Side-chain replacements in a minibinder against a Vibrio deaminase

The target is a putative glucosamine-6-phosphate deaminase from Vibrio. Its site is made largely of loops, with contributions from helices and strands, and mixes glycine-rich backbone with nonpolar, histidine and charged side chains.

Target sequence: MNITHLKTHQDVSTYVARQLTAQVQLNPACRIILASGGTPSDAYQIAAEQLLYTDTSRVTIIKLDEWVGLPEGNGSSCEYQLQREVIRPWGIEPHHYLSLDGSATPIEDEAKRVRERLADMPSPSLCILGLGLNGHIGFLEPSHSLPHRTSVVELHPMSKKHPMVNNQYDVEFGITIGVGDIMECDKVILVVTGKHKQQILSKLLDSDITTLLPASLLKLHPNVEIVADDEALLSD

Starting binder, a helical protein of 72 residues: DFRYIFRMLNELADLSEEQREELAEFIGISLDDFEDLFEQFVYDYDHGMTDRKFSYEEFLRLADEFLDYINQ

Co-folded model of the target and the binder:
Amino acid sequence: MNITHLKTHQDVSTYVARQLTAQVQLNPACRIILASGGTPSDAYQIAAEQLLYTDTSRVTIIKLDEWVGLPEGNGSSCEYQLQREVIRPWGIEPHHYLSLDGSATPIEDEAKRVRERLADMPSPSLCILGLGLNGHIGFLEPSHSLPHRTSVVELHPMSKKHPMVNNQYDVEFGITIGVGDIMECDKVILVVTGKHKQQILSKLLDSDITTLLPASLLKLHPNVEIVADDEALLSD
Amino acid sequence: DFRYIFRMLNELADLSEEQREELAEFIGISLDDFEDLFEQFVYDYDHGMTDRKFSYEEFLRLADEFLDYINQ
Repeated sequence: MNITHLKTHQDVSTYVARQLTAQVQLNPACRIILASGGTPSDAYQIAAEQLLYTDTSRVTIIKLDEWVGLPEGNGSSCEYQLQREVIRPWGIEPHHYLSLDGSATPIEDEAKRVRERLADMPSPSLCILGLGLNGHIGFLEPSHSLPHRTSVVELHPMSKKHPMVNNQYDVEFGITIGVGDIMECDKVILVVTGKHKQQILSKLLDSDITTLLPASLLKLHPNVEIVADDEALLSD
Repeated sequence: DFRYIFRMLNELADLSEEQREELAEFIGISLDDFEDLFEQFVYDYDHGMTDRKFSYEEFLRLADEFLDYINQ
């Protein structure tokens, strides 16, 4: 694994945005898997500015994961974020966006649809991932086994209900592309920023390969770059 | 807003064990409950679910008040 150590979250975001736009410039018909969430958000918005005058009509975006069972139009869904930060601002054609519909019924048919679509396309050029506090990537949670291909998965449960947590959405499942799909990408960028990530990143760097630390499987991939800031890498 | 939440996550992660105990007391919950809330908050941030509404707003408000107090 190659480590790119930058000073700040903003520097990481600028760097990741340049990796994204360079990939589009190198191959205008590239296929990119994107994580949602707060960590890559600034990078996607910076990339949108850099792509403003670029023909992106042949770029394929593949959604990494989604919550199962959120109401349609929910502002906290992965779909809402990717539409607002990537699909619309990058000018991605709707038929070049491979989504995961978390409200599909039955949800297993959606997993099958995406599994078949991924099997029929060339390997993606690039995958952007975040790192969870338990070492998860996407919704691939610590387990004795991980899904090889796109699957419906059980999310890591909350240990307790708290008086202050009044969950409007009691979500138990996610839908995610599999570890095999990630491993087939030409390049993987793991984005890790903030002091709250320091312990899990240190654990990842020191660990062997185990499905109990899902990000550790990336050590088997020949072209993985960890992009991290001072807060995530420095132990002071 | 992810930028606001990121700043809060950094500041909360930077607290000493004693300060985390003080924050939990300020909020009126146990330290164990505080740690569970913090982990859930990070999980939701990592997957773009920043609005488990009501409860995160109050948690963030009280945390922000505490951070203001200790930075005097």

All complexes described here are modeled, and the binding outcomes are predictions drawn from them rather than measurements. Each variant is made from, and compared with, the best design so far, called the template.

The first variant combines D14A, K53I and F54Y. Here the replacements are predicted to raise binding. In the binder's first helix, Asp14 forms a salt bridge with target Lys195, which alanine only grazes. In the fourth helix, position 53 has no lasting contact before or after, and position 54 loses a marginal one with target Asn166. Nearby, binder Thr50 gains hydrogen bonds to target Gly75 and Ser76. The benefit may therefore be indirect, and it cannot be assigned to any one replacement. This variant becomes the template.

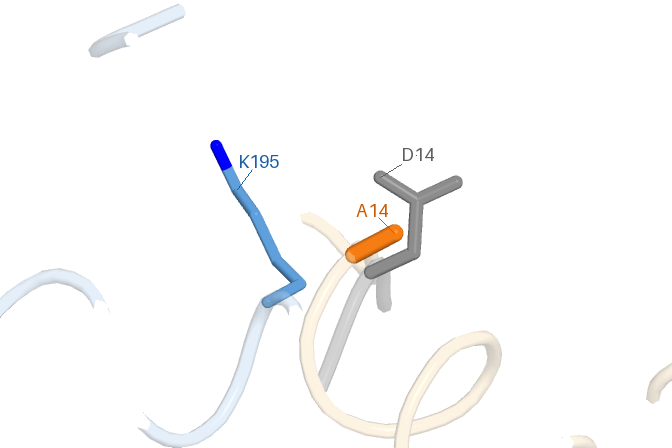
D14A beside target Lys195, with the old side chain in gray, the new one in orange and the target in blue. These views use one predicted model apiece and draw its polar contacts as dashes; a bond that most other predictions lack is treated as absent in the text.

Relative to the template, T50E makes a poorer predicted binder. Glutamate in the fourth helix forms a salt bridge with target Arg84, but gives up the threonine's hydrogen bonds to target Gly75 and Ser76. A long, flexible charged group seems a poor substitute for a short hydroxyl side chain held close to this loop.

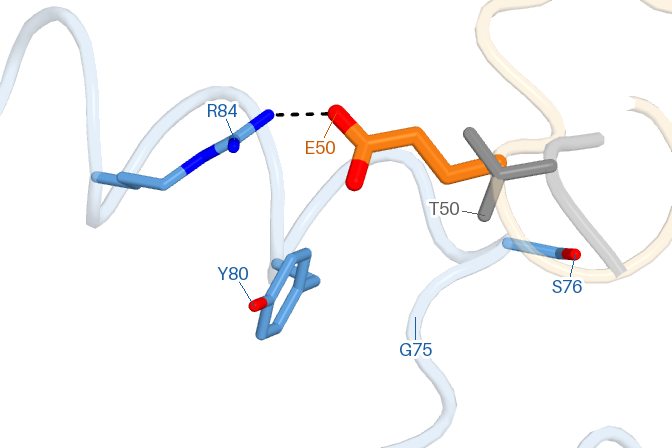
T50E with target Gly75, Ser76, Tyr80 and Arg84.

Computed against the template, F6H is negative for binding. Phe6 in the binder's first helix lies against target His9, Thr193, Gly194 and His196, whereas histidine keeps only His9 and Thr193. The smaller, more polar ring probably covers this surface less well.

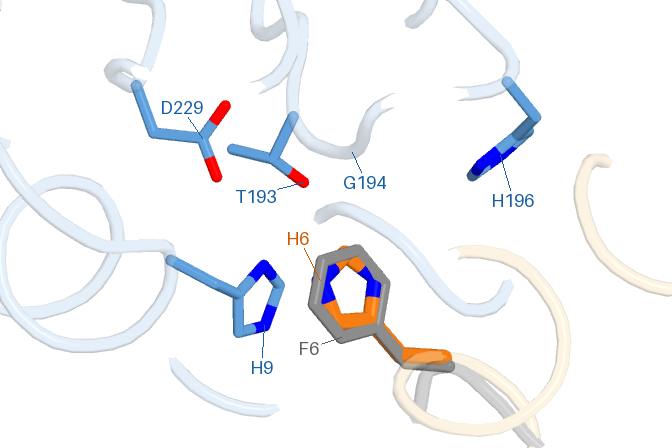
F6H with target His9, Thr193, Gly194 and His196.

Here Y56A raises predicted binding. Tyr56, in a binder loop, rests on target Val165, while alanine only brushes that residue and its neighbor Met164. Binder Phe41 now meets target Val165, and binder His47 trades a hydrogen bond to the backbone of target Gly138 for one to target His136. Removing the bulky ring may let the third helix settle more favorably. Y56A is carried into the template.

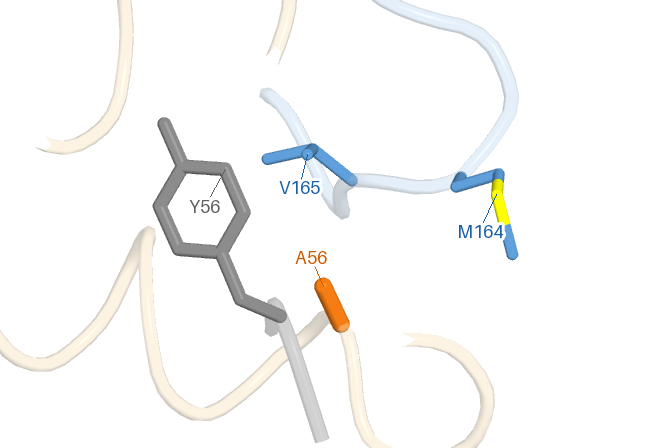
Y56A with target Met164 and Val165.

Relative to this template, R3Y is expected to give an equivalent binder. Arg3 in the binder's first helix forms a salt bridge with target Asp42, and tyrosine finds no stable partner. The ion pair apparently contributes little, as is common when water competes for the charges. The template keeps arginine.

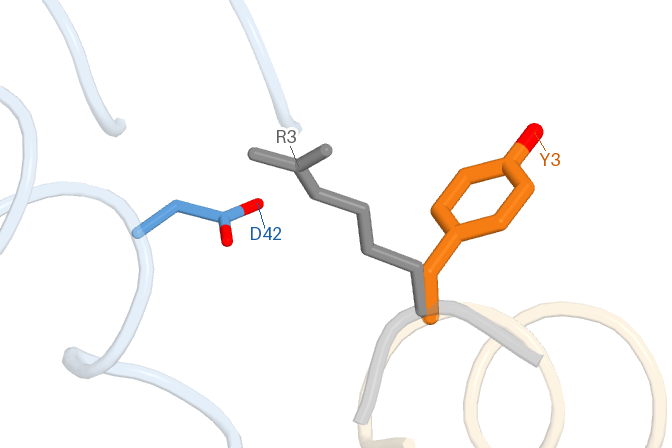
R3Y with target Asp42.

Computed together, F2G, R3H and A13I are strongly negative for binding. All lie in the first helix. Binder Phe2 covers target Gly37, Gly38, Ser41 and Gln81, and glycine abandons that patch. Binder His3 still reaches target Asp42, now through a hydrogen bond, and Ile13 retains the alanine's contacts with target Lys195 and His196. Loss of the ring is the likeliest cause, since target glycines expose backbone on which an aromatic face can lie, but the replacement is not tested alone.

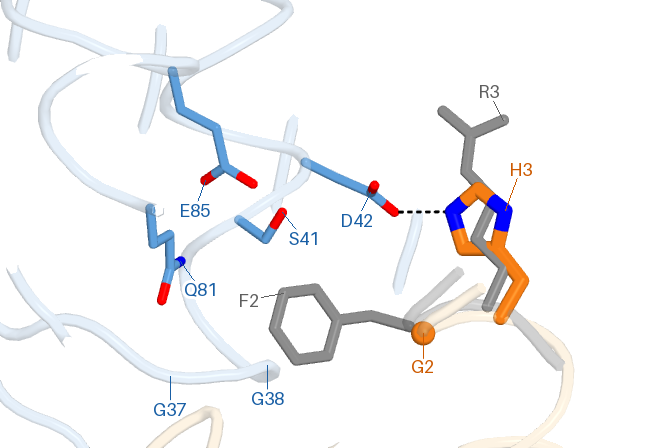
F2G and R3H with target Gly37, Gly38, Ser41, Asp42 and Gln81.

Here R3F, F6Q and H47I sharply lower predicted binding. Binder Phe3 cannot form the salt bridge with target Asp42, and Gln6 scarcely reaches the surface that Phe6 covers. In the binder's third helix, His47 sits against target Trp67, His136, Gly138 and Phe139. Isoleucine keeps Trp67 and Phe139 but loses the hydrogen bond to His136. The earlier F6H result suggests that position 6 accounts for some of the decline.

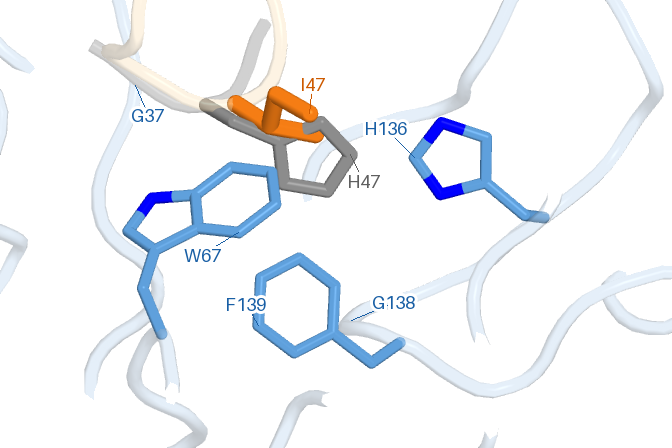
H47I with target Trp67, His136, Gly138 and Phe139.

Relative to the template, R3D, F6Y and L37E make a much poorer predicted binder. Binder Asp3 puts a negative charge beside target Asp42. Binder Tyr6 preserves the phenylalanine's contacts and adds hydrogen bonds to target Asp229 and the Gly194 backbone. In the binder's third helix, Glu37 stays against target His162 as leucine does, adds a hydrogen bond to it and reaches target Met164. Charge repulsion and the cost of burying polar groups may outweigh the new bonds, though their shares cannot be separated.

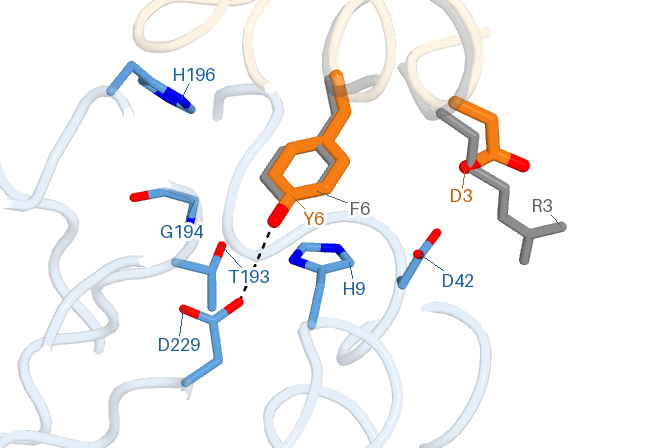
F6Y and R3D with target His9, Asp42, Gly194, His196 and Asp229.

The computed effect of V42A is neutral. Val42 in the binder's third helix touches target Leu133 and His196, and alanine retains only Leu133. The valine's extra bulk appears dispensable, but removing it brings no gain and the template stands.

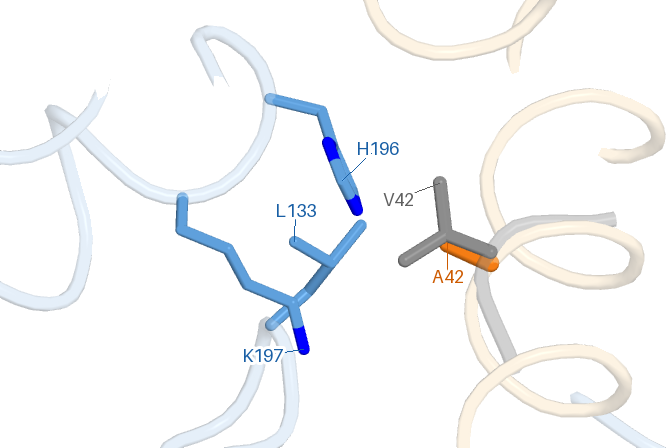
V42A with target Leu133, His196 and Lys197.

Here R52Q keeps predicted binding steady. Arg52 in the binder's fourth helix lies on target Val165 and pairs with target Asp170. Glutamine instead meets target Gln168 and Tyr169, hydrogen bonding to the latter's backbone. One set of loop contacts may compensate for the other, and the replacement is not adopted.

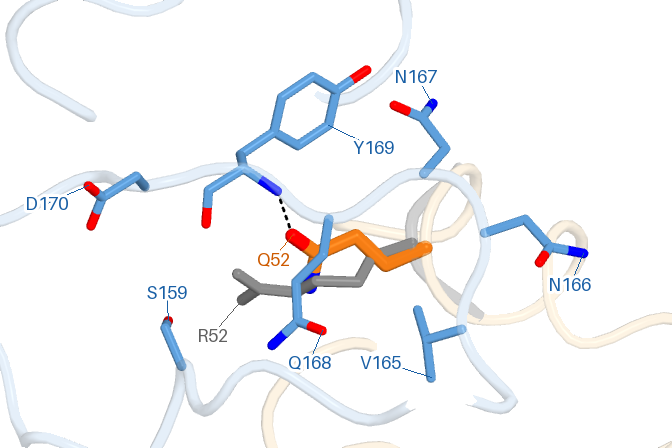
R52Q with target Val165, Gln168, Tyr169 and Asp170.

Relative to the template, F2N, E39W and H47I are predicted to make a far poorer binder. Binder Asn2 offers a hydrogen bond to target Ser41 in place of the ring's broad contact. Trp39 in the binder's third helix keeps the glutamate's contact with target Leu133 and adds target His156. Binder Ile47 touches target Trp67 and Met158 but leaves the histidine's other partners. The result again fits a need for the ring at position 2, although the other replacements may contribute.

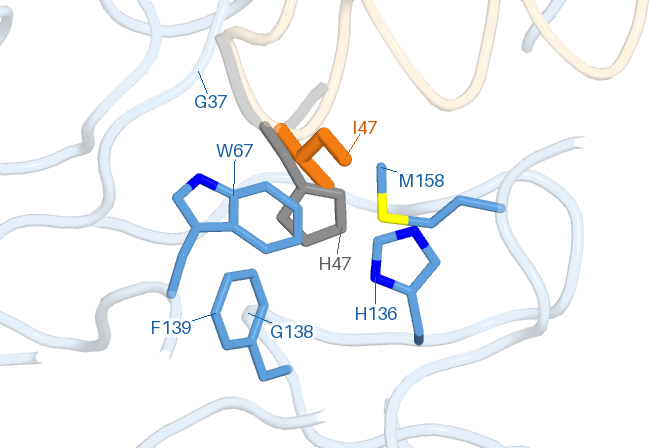
H47I with target Trp67, His136, Phe139 and Met158.

Computed against the template, F2D, R3V and E58V are strongly unfavorable for binding. Binder Asp2 only skims target Ser41, and binder Val3 loses target Asp42. In the fifth helix, valine at position 58 largely withdraws from target Met164, on which glutamate rests. Because R3Y removes the same salt bridge without evident cost, suspicion falls mainly on position 2, with position 58 unresolved.

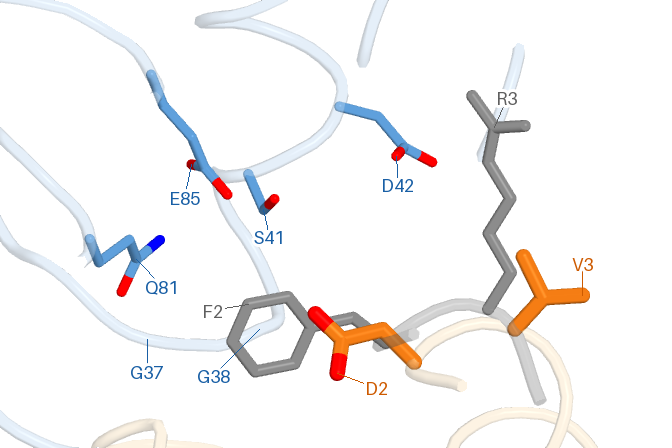
F2D and R3V with target Gly37, Gly38, Ser41, Asp42 and Gln81.

Here H47S leaves predicted binding about level. Serine keeps only target Trp67 among the histidine's partners, while binder Ser55 gains hydrogen bonds to target Asn166 and Asn167, which may compensate. A well-connected residue can thus be replaceable, and the declines in the H47I variants cannot simply be blamed on losing histidine. The template is unchanged.

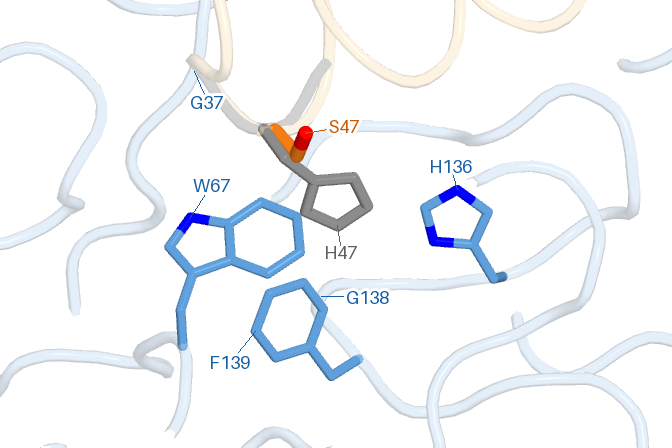
H47S with target Trp67, His136, Gly138 and Phe139.

Relative to the template, R52K gives a comparable predicted binder. Lysine preserves the positive charge and the contact with target Val165, but not the salt bridge to target Asp170. As with glutamine, that ion pair seems unnecessary. Arginine stays in the template.

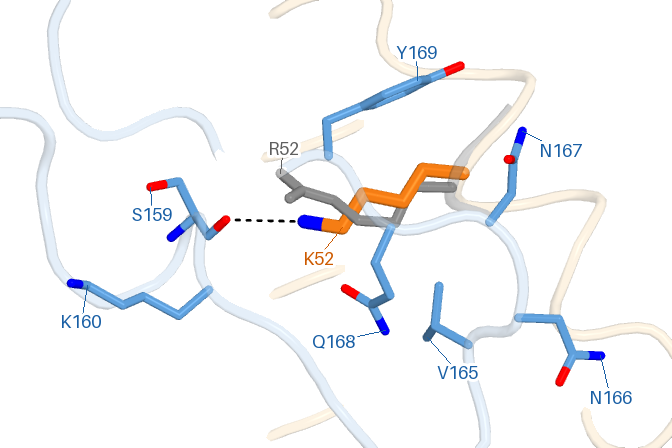
R52K with target Val165, Asn166 and Tyr169.

The computed outcome of A13M, E39D and Y45D is strongly negative for binding. In the template, binder Ala13 sits against target Lys195 and His196, and binder Glu39 against target Leu133. Tyr45 in the binder's third helix lies over target Gly38 and Thr39 and hydrogen bonds to the Gly38 backbone. The variant cannot be placed reliably on the target, so there are no new contacts to explain the result. Exchanging an aromatic ring for a carboxylate and crowding position 13 are both possible causes.

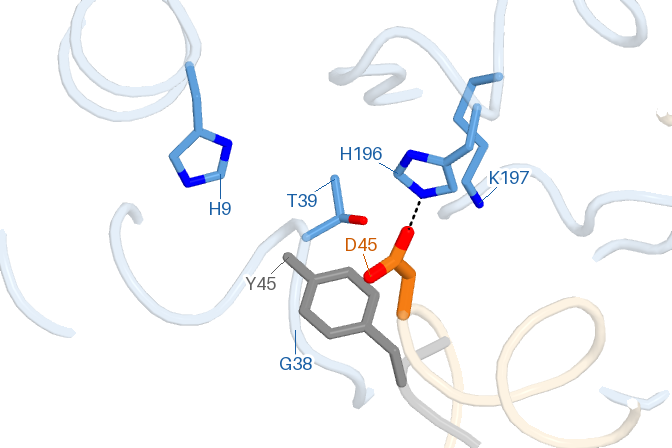
Y45D with target Gly38, Thr39, His196 and Lys197.

Here R3M is predicted to keep binding steady. Methionine leaves target Asp42 and rests on target His9 instead. Like tyrosine, it suggests that binder position 3 does not need a positive charge, and it is not carried forward.

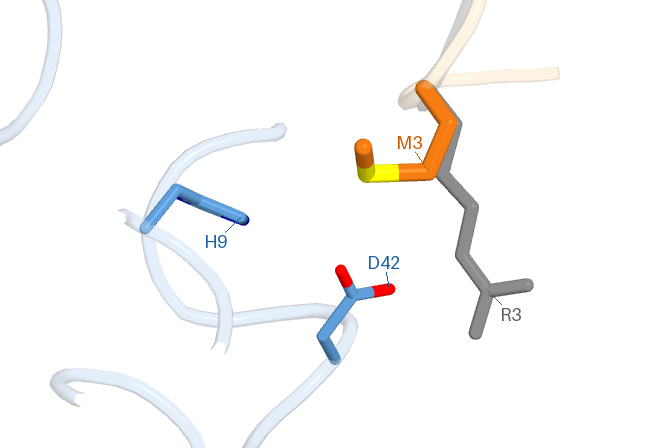
R3M with target His9 and Asp42.

The best design overall carries D14A, K53I, F54Y and Y56A. It is predicted to bind far better than the starting design, and its interface is modeled with confidence.

Final sequence: DFRYIFRMLNELAALSEEQREELAEFIGISLDDFEDLFEQFVYDYDHGMTDRIYSAEEFLRLADEFLDYINQ

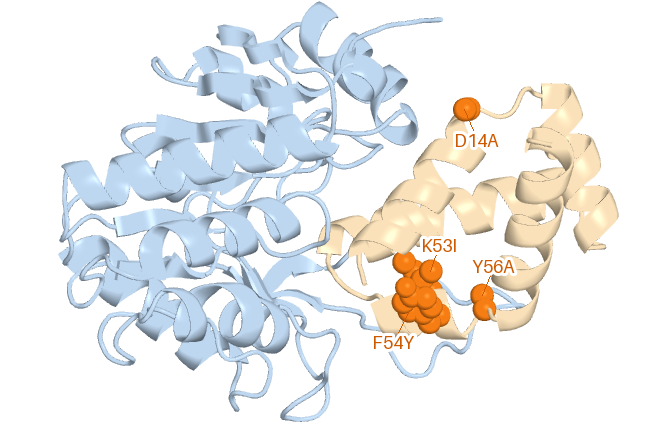
The final complex, with the target in pale blue, the binder in pale orange and the side chains that differ from the start as orange spheres.

Against this target, the predictions favor aromatic rings laid over glycine-containing loops. The clearest case is binder Phe6, against target His9 and the loop around Gly194, where histidine alone is enough to weaken predicted binding. Binder Phe2 and Tyr45, near target Gly38, also appear to carry the interface, though that evidence comes only from combined replacements. The predictions further prefer threonine to glutamate at binder position 50, beside target Ser76, and a small alanine to tyrosine at position 56, near target Val165.

Binder positions 3, 42, 47 and 52 tolerate the single replacements tried, and the salt bridges to target Asp42 and Asp170 appear optional. The predictions argue against small or polar side chains in place of the interface rings and, less certainly, against new acidic groups facing target Asp42 or His162. An added hydrogen bond or salt bridge does not by itself improve predicted binding at this site.